# Fitting an antibody to the strands of a DUF3599 family protein

How does an antibody grip a surface built mostly of strands, where threonines, valine and isoleucines lie among charged side chains? It must cover the nonpolar patches while leaving the polar groups suitable partners. That is the problem posed by this site on a DUF3599 family protein from Clostridium.

Target sequence: MKHNDKLVITRTSTVKDPATHIVKPVTETFPSTGFYSCRLGRANGSLVQMSPQGTFIQQLKLYVPDVNANVKAGDIATINGTTRYIVSNPYKPNNHHIEADVTYKEEV

Starting antibody Fv: VH: QVQLVQSGAEVKKPGSSVKVSCKASGGTISNYGVSWVRQAPGQGLEWMGGILLMFGTINYAQKFQGRVTITADESTSTAYMELSSLRSEDTAVYYCARGENFAYYYFDIWGQGTMVTVSS VL: DIQMTQSPSTLSASVGDRVTITCRASRDIYGFLAWYQQKPGKAPKLLIYLASKLASGVPSRFSGSGSGTEFTLTISSLQPDDFATYYCQQNWSPRGLTFGGGTKVEIK

Co-folded model of the target and the binder:
């Protein structure tokens, strides 16, 4: 299966200002320039669901061939510059690539 | 240092179309998003749509869907926005703006603006 | 279809004042927010992206904070060059970018 999709990771974390000791949120992107190649796939639990509030929920599997890609749980995955997902359960099968669960949520 | 240079001001009649160009000088548009944002006199900013050339992705604001067409020519590093069926309320300054990296529609470089006046 | 509500719409201040402008999103936009400065007859200028990152060449007296639905732009000590209109803009929805209504900062 080809990995023709393009992934950019956005992560919000905290940092302590060394001068003021105030903890502030910071946002980072990975990679710092460009993108990771990726693919979205459907797994057995990959379903389109509507919440009681009318929210459209889709869960998919993300495949990233670059095992060194900086992907963590809680990250925002932006695919092809149009769709954003929330990342969970990233892992590295046999240290070969990255797989993760991603959740898309759209208000109707 | 990249600059976005837009075509000149235009005066149009209601019902006609306008096509505004936006040329990237000192760089390319291939790895960036180009968006179009307009501002009516004394009013705020309004996003119209944008194009991500690397992916062939075009997004239009719902308000302009069906009236706006966004295209680009990578060989000349030029993006275009065409607005059809013009009305007097389309009188505005039209900006093109570049978003760094396709994941982020924040606009770090803006064109100088093109005044489009629609009057009978 | 994410609404961005800025407050105040107009703010009078003196050189040296600390200025705070707020922006509220109608839904969680995480950290996908930018701030722009615009002077009459000129294109907007990017100040802050990803809620808190300072754009290149922007003075350190400008800072951004917030996540989720509530965001602030702060000018720690207002300078003569800072009298302008300020806009927030969400880019959580790449297919529906929206701006706040603007905040005009005027000389007291």

All structures and outcomes here come from computation, with nothing measured by experiment. Numbering is sequential along each chain, not by antibody convention. Each variant is built on and compared with the reference, the best design so far.

## Light-chain Y30T

Tyr30 in CDR-L1 lies against target Ile76 and Ile86. What happens when threonine replaces the ring?

Prediction: Computed binding holds steady, and the reference stays. Thr30 reaches only Ile76, while light-chain Ser67 meets target Pro25, possibly offsetting the loss.

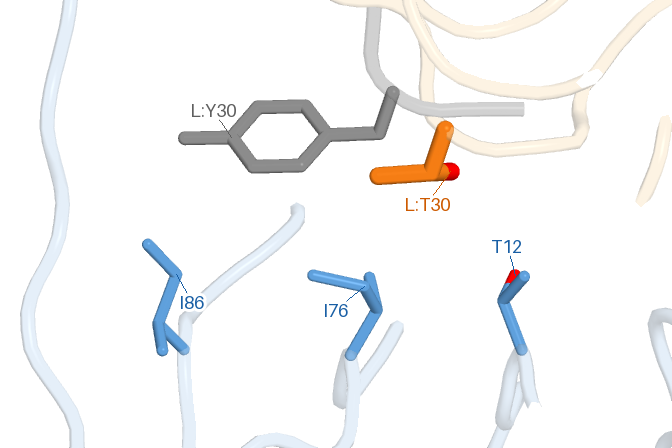
Light-chain Y30T near target Ile76 and Ile86, with the old side chain gray, the new one orange and target residues blue. The close-ups each come from a single predicted structure, whose polar contacts are dashed; a bond that most other predictions lack is treated as absent in the text.

## Light-chain R95G

Arg95 in CDR-L3 only grazes target Thr82. Does removing its side chain matter?

Prediction: The score is about level, so arginine remains. Glycine also grazes Thr82, and light-chain Pro94 gains contact with target Gly81. The arginine apparently contributes little here.

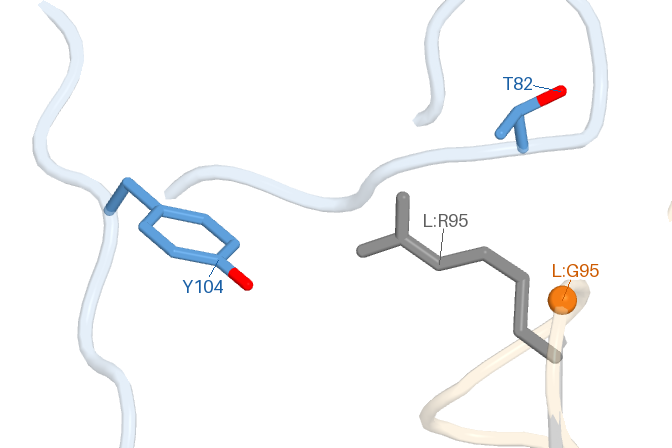
Light-chain R95G with target Thr82 and Tyr104.

## Heavy-chain N101S + A103D + Y104L + light-chain N91D

In CDR-H3, Asn101 has no stable contact, Ala103 touches target Val8, and Tyr104 covers target Val8 and Thr29 while hydrogen-bonding to Thr10. The backbones of Ala103 and light-chain Asn91 bond to target Arg84. How do these substitutions add up?

Prediction: Computed binding hardly moves, and none is kept. Both Arg84 bonds survive and Asp103 adds target Thr78, but Leu104 gives up the tyrosine's contacts and merely brushes Arg84. Gains and losses may cancel.

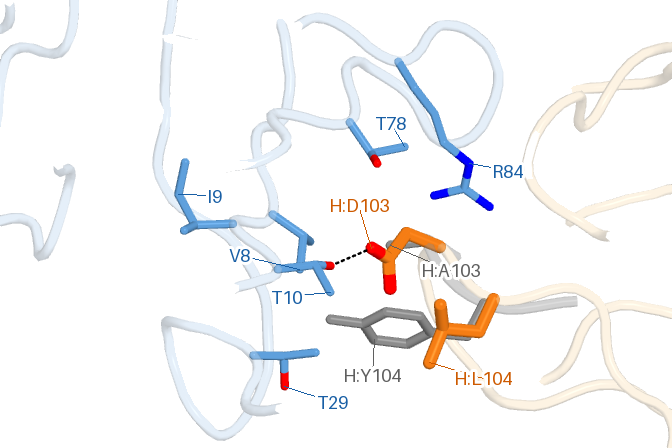
Heavy-chain A103D + Y104L with target Val8, Thr10, Thr29, Thr78 and Arg84.

## Heavy-chain A103W

Ala103 touches target Val8 and bonds to Arg84 through its own backbone. What does a bulky indole do here?

Prediction: The variant ties by the score, and alanine stays. Trp103 keeps both contacts and reaches target Gly81, which heavy-chain Leu52 releases, so one contact seems to replace another.

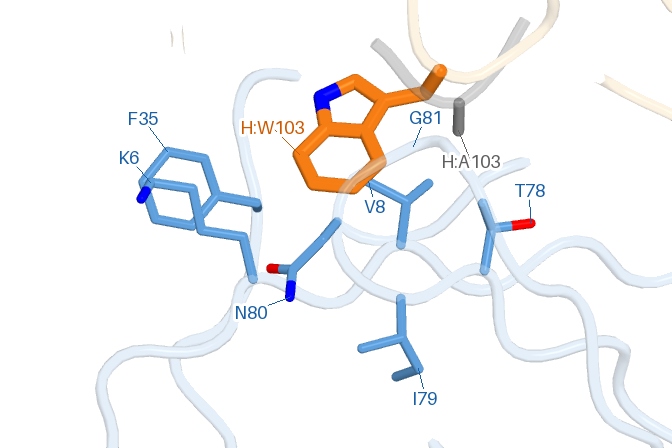
Heavy-chain A103W with target Val8, Thr78 and Gly81.

## Heavy-chain Y105H + light-chain Y30W + F32P + K53R

Heavy-chain Tyr105 skims target Gly81. On the light chain, Tyr30 covers target Ile76 and Ile86, Phe32 covers Thr10, Ile76 and Arg84, and Lys53 rests on Thr27 and bonds to its backbone. What follows from changing them together?

Prediction: Computed binding goes down sharply, and the reference stands. The variant cannot be placed reliably on the target. Proline may distort CDR-L1 besides removing a well-connected ring, but no substitution can be singled out.

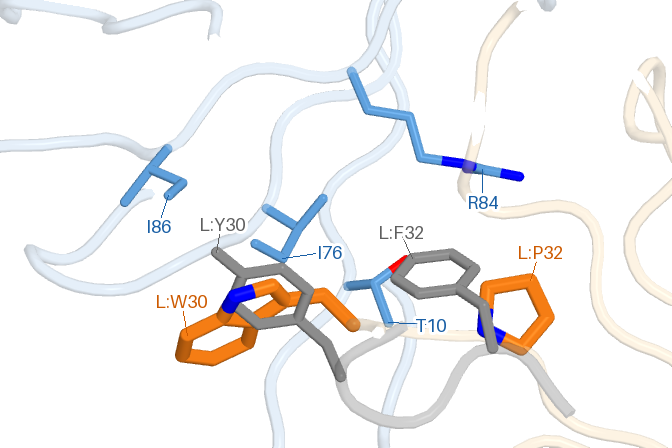
Light-chain Y30W + F32P laid onto the earlier design's pose, with target Thr10, Ile76, Arg84 and Ile86.

## Heavy-chain N101S

Asn101 makes no lasting contact with the target. Does serine alone make a difference?

Prediction: Computed binding is essentially unchanged, so asparagine stays. Serine finds no partner either, although light-chain Pro94 picks up target Gly81.

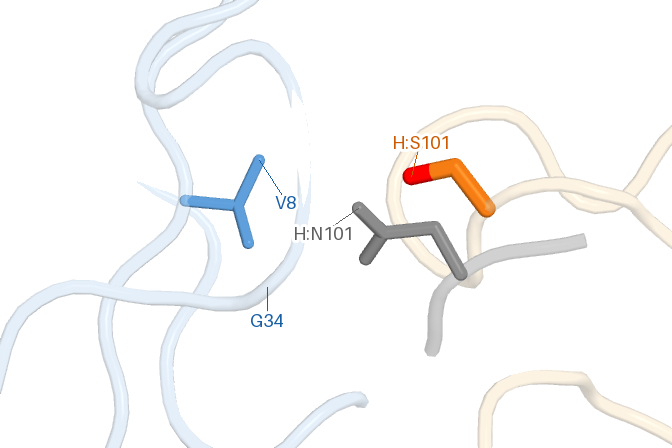
Heavy-chain N101S with target Val8 and Gly34.

## Heavy-chain F55N + T57R + light-chain R27H + W92L

In CDR-H2, Phe55 lies on target Lys6 and Asn80, and Thr57 on Thr82. Light-chain Arg27 touches target Glu107, while Trp92 covers Ile76 and Arg84 and bonds to the latter through its own backbone. How does the set fare?

Prediction: It is predicted to diminish binding and is dropped. No dependable pose emerges. Losing aromatic surface on both chains is a plausible cause, though the individual effects are unknown.

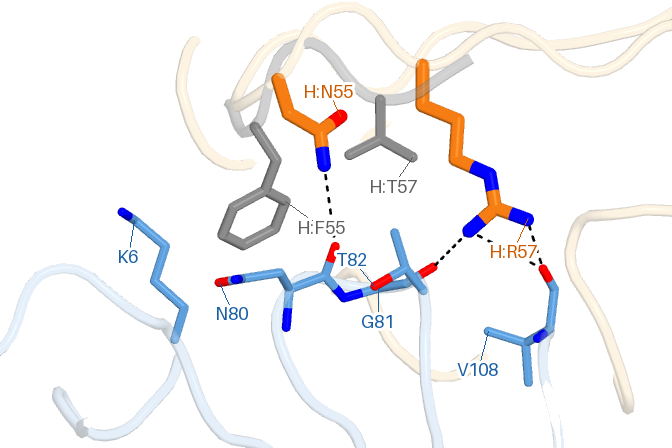
Heavy-chain F55N + T57R with target Lys6, Asn80 and Thr82.

## Light-chain N91D

The backbone of Asn91 in CDR-L3 bonds to target Arg84. What does aspartate do on its own?

Prediction: Computed binding goes up, and this variant becomes the reference. The same backbone bond remains, so the contacts alone do not explain the gain. A negative charge near the positive arginine is the likely benefit, perhaps masked earlier by the accompanying substitutions.

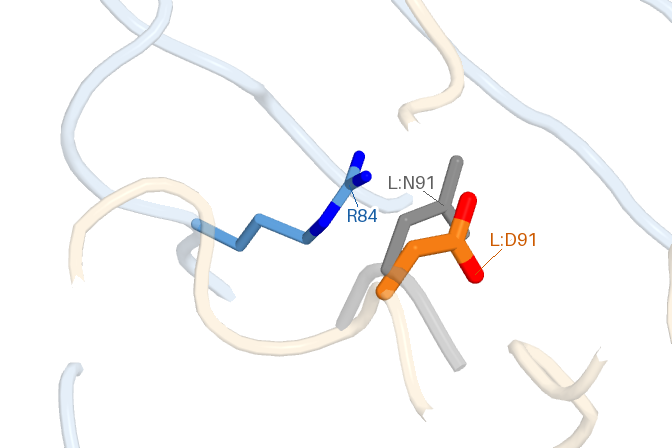
Light-chain N91D with target Arg84.

## Heavy-chain N101S with light-chain Asp91

In the new reference, Asn101 lightly touches target Thr29. What does serine do in this setting?

Prediction: The variant is inferior by the score and is set aside. Ser101 has no steady contact, while heavy-chain Tyr105 gains target Gly81. Such small shifts hardly explain the drop, and the effect seems to depend on the surrounding design.

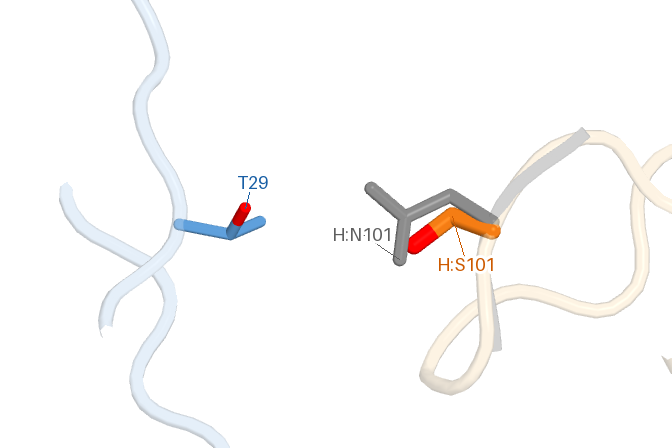
Heavy-chain N101S with target Thr29.

## Heavy-chain T57S

Thr57 now hydrogen-bonds to the backbone of target Asn80. Serine has the hydroxyl without the methyl, so how does it compare?

Prediction: Computed binding goes down, and threonine is retained. Ser57 loses the bond and only brushes target Thr82. Threonine's branch may help hold the hydroxyl in position.

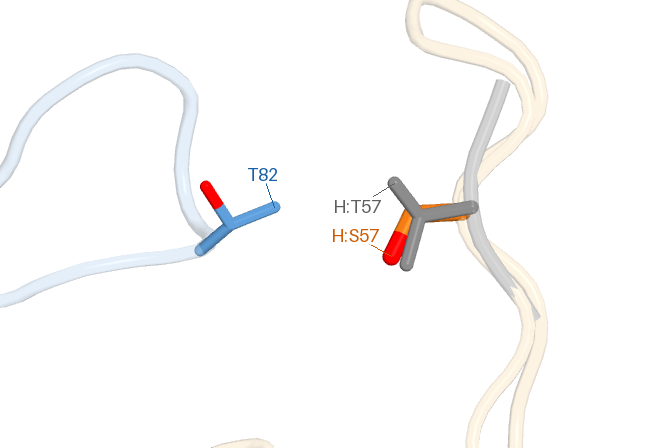
Heavy-chain T57S near target Thr82, with the old binder laid onto the new pose.

## Heavy-chain I29L + Y105R + light-chain S52F + R95K

Heavy-chain Ile29 has no stable contact, and Tyr105 rests on target Arg84. Light-chain Ser52 grazes target Pro25, while Arg95 now lies on Thr82 and bonds to its backbone and to Thr83. Which way does this combination go?

Prediction: It is predicted to boost binding and becomes the reference. Phe52 settles on Pro25, and Lys95 trades the arginine's contacts for a salt bridge with target Glu106. Light-chain Asp91 gains a salt bridge with Arg84, and heavy-chain Tyr104 a hydrogen bond to target Thr29.

Leu29 finds no partner, light-chain Pro94 leaves Thr82, and Arg105 brings a like charge near Arg84. The gains presumably outweigh these costs, but the credit belongs to the group.

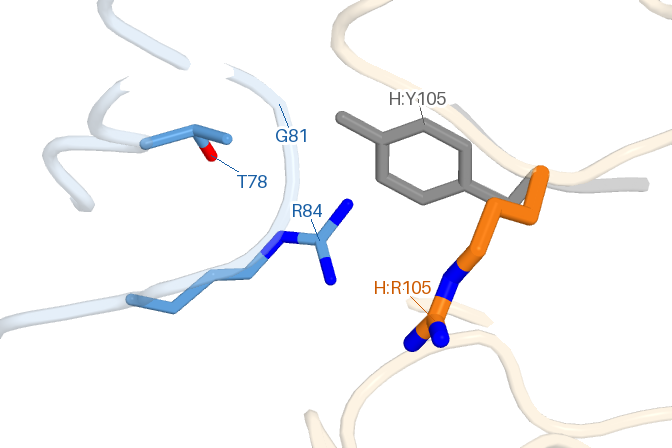
Heavy-chain Y105R with target Thr78, Gly81 and Arg84.

## Heavy-chain G33A + light-chain G96S

Neither Gly33 in CDR-H1 nor Gly96 in CDR-L3 contacts the target steadily. What comes of giving them side chains?

Prediction: The pair is superior by the score and forms the new reference. Neither new residue makes steady contact, but heavy-chain Arg105 sheds its close approach to target Arg84 and bonds to the Gly81 backbone. Light-chain Pro94 regains target Thr82, while heavy-chain Leu52 loses Gly81. Replacing flexible glycines may reshape or steady the loops.

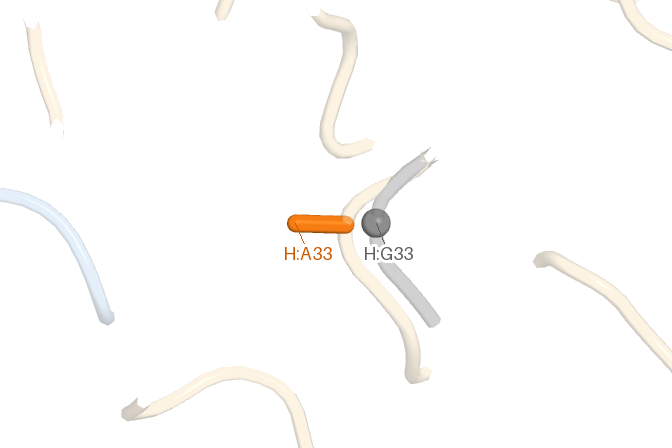
Heavy-chain G33A, with no target residue close enough to be drawn.

## Heavy-chain L53P + N101S

Leu53 in CDR-H2 and Asn101 both lack stable target contacts. How does this pairing behave?

Prediction: Computed binding stays about the same, as does the reference. Neither replacement engages the target, and heavy-chain Leu52 returns to target Gly81 without evident benefit.

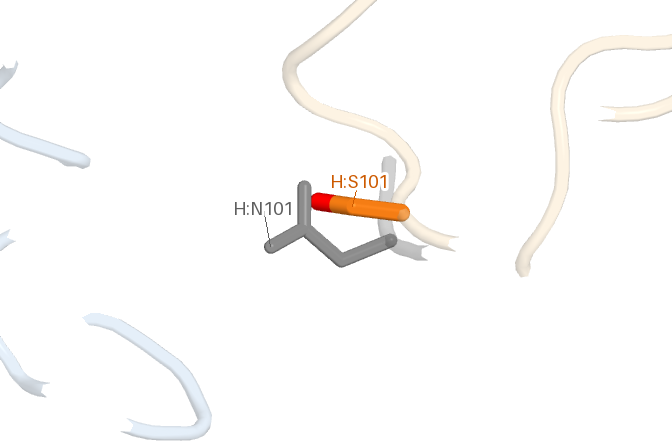
Heavy-chain N101S, with no target residue near enough to be shown.

## Light-chain Y30V

Tyr30 still spans target Ile76 and Ile86. How does a small nonpolar side chain compare?

Prediction: Valine is predicted to diminish binding, so tyrosine stays. Val30 reaches only Ile76. Threonine also lost Ile86, yet without penalty in the starting design, so the value of that contact probably depends on context.

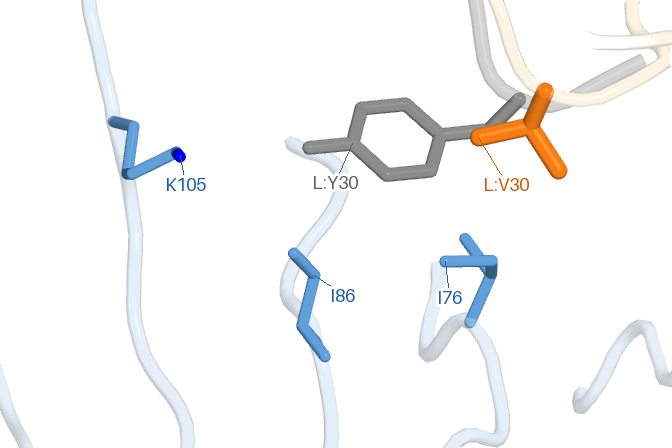
Light-chain Y30V with target Ile76, Ile86 and Lys105.

## Heavy-chain Y104F + R105H

Tyr104 covers target Val8 and Thr29 and hydrogen-bonds to Thr10 and Thr29, while Arg105 bonds to the Gly81 backbone. What happens when both change?

Prediction: The score shows no clear difference, and the reference holds. Phe104 keeps the packing without the hydrogen bonds, and His105 preserves the Gly81 bond. Heavy-chain Leu52 gains Gly81, while light-chain Lys53 loses its packing against target Thr27. The tyrosine hydroxyl appears dispensable in this combination.

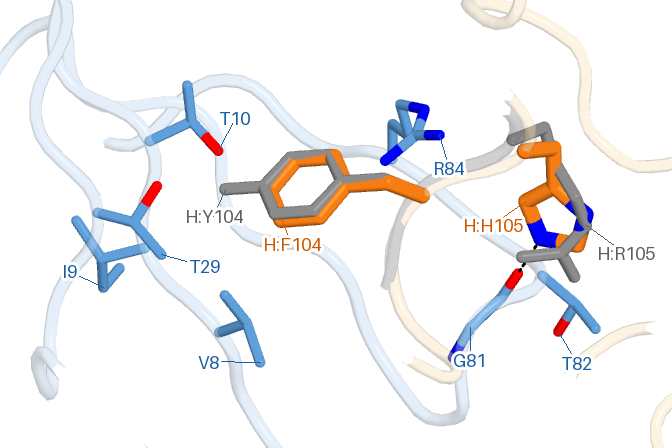
Heavy-chain Y104F + R105H with target Val8, Thr10, Thr29 and Gly81.

## Heavy-chain F102L + light-chain F32Y + D91Y + P94A

Heavy-chain Phe102 sits among target Lys6, Val8, Phe35, Asn80 and Gly81. Light-chain Phe32 covers target Thr10, Ile76 and Arg84, Asp91 pairs with Arg84, and Pro94 touches Thr82. What is their joint effect?

Prediction: Computed binding goes down steeply, and nothing is kept. Leu102 only skims target Gly34, and Tyr91 retains the backbone bond but loses the salt bridge. Tyr32 bonds to Thr10 but leaves Ile76, Ala94 keeps Thr82, and heavy-chain Tyr104 loses its Thr10 bond and Thr29 packing. The lost Phe102 contacts and charge pair are likely causes, though neither is isolated.

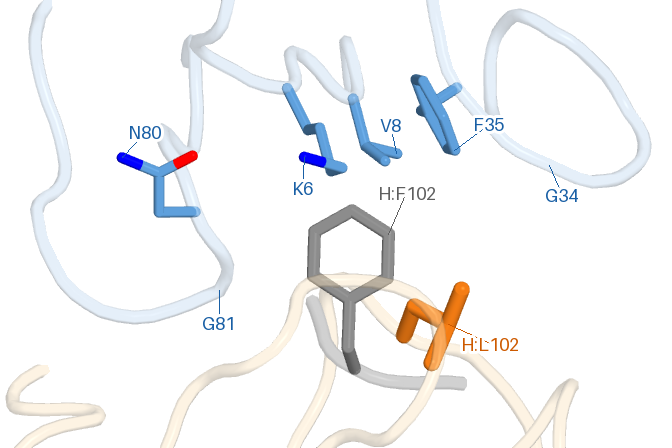
Heavy-chain F102L with target Lys6, Val8, Gly34, Phe35, Asn80 and Gly81.

## What does this target want from a binder?

The best design carries heavy-chain I29L + G33A + Y105R and light-chain S52F + N91D + R95K + G96S. It is far superior to the start by the score, with a confidently modelled interface.

Best design: VH: QVQLVQSGAEVKKPGSSVKVSCKASGGTLSNYAVSWVRQAPGQGLEWMGGILLMFGTINYAQKFQGRVTITADESTSTAYMELSSLRSEDTAVYYCARGENFAYRYFDIWGQGTMVTVSS VL: DIQMTQSPSTLSASVGDRVTITCRASRDIYGFLAWYQQKPGKAPKLLIYLAFKLASGVPSRFSGSGSGTEFTLTISSLQPDDFATYYCQQDWSPKSLTFGGGTKVEIK

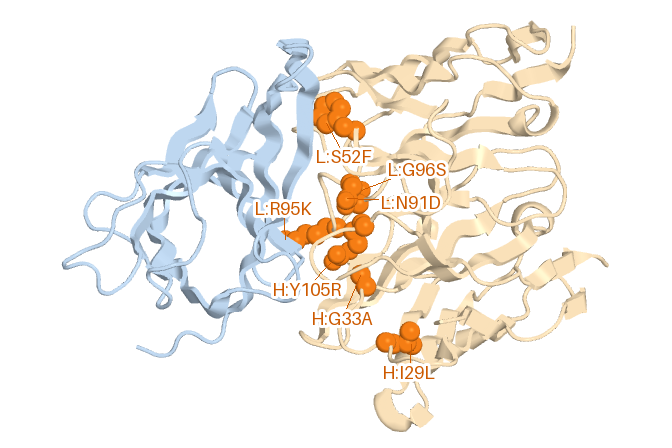
The whole final complex, with the target pale blue, the binder pale orange and side chains that differ from the start as orange spheres.

The predictions favor surrounding target Arg84 with an acidic light-chain Asp91, aromatic light-chain Phe32 and Trp92, and backbone bonds from light-chain 91 and 92 and heavy-chain 103. Only N91D improves computed binding as a lone substitution.

They also favor rings along the strands: heavy-chain Phe102 and tyrosine or phenylalanine at 104 over target Val8, heavy-chain Phe55 by target Lys6, light-chain Tyr30 across the isoleucines, and light-chain Phe52 on target Pro25. Much of that evidence comes from grouped substitutions.

Threonine is preferred to serine at heavy-chain 57, and heavy-chain 105 suits a hydrogen-bond donor for the target Gly81 backbone. Heavy-chain Ala33 and light-chain Ser96 seem to help together, indirectly. The light-chain Lys95 salt bridge is absent from the best design, so it should not be relied on.

The predictions argue against stripping several aromatic contacts at once or giving up the acid beside target Arg84, and they show no reward for extra bulk at heavy-chain 103.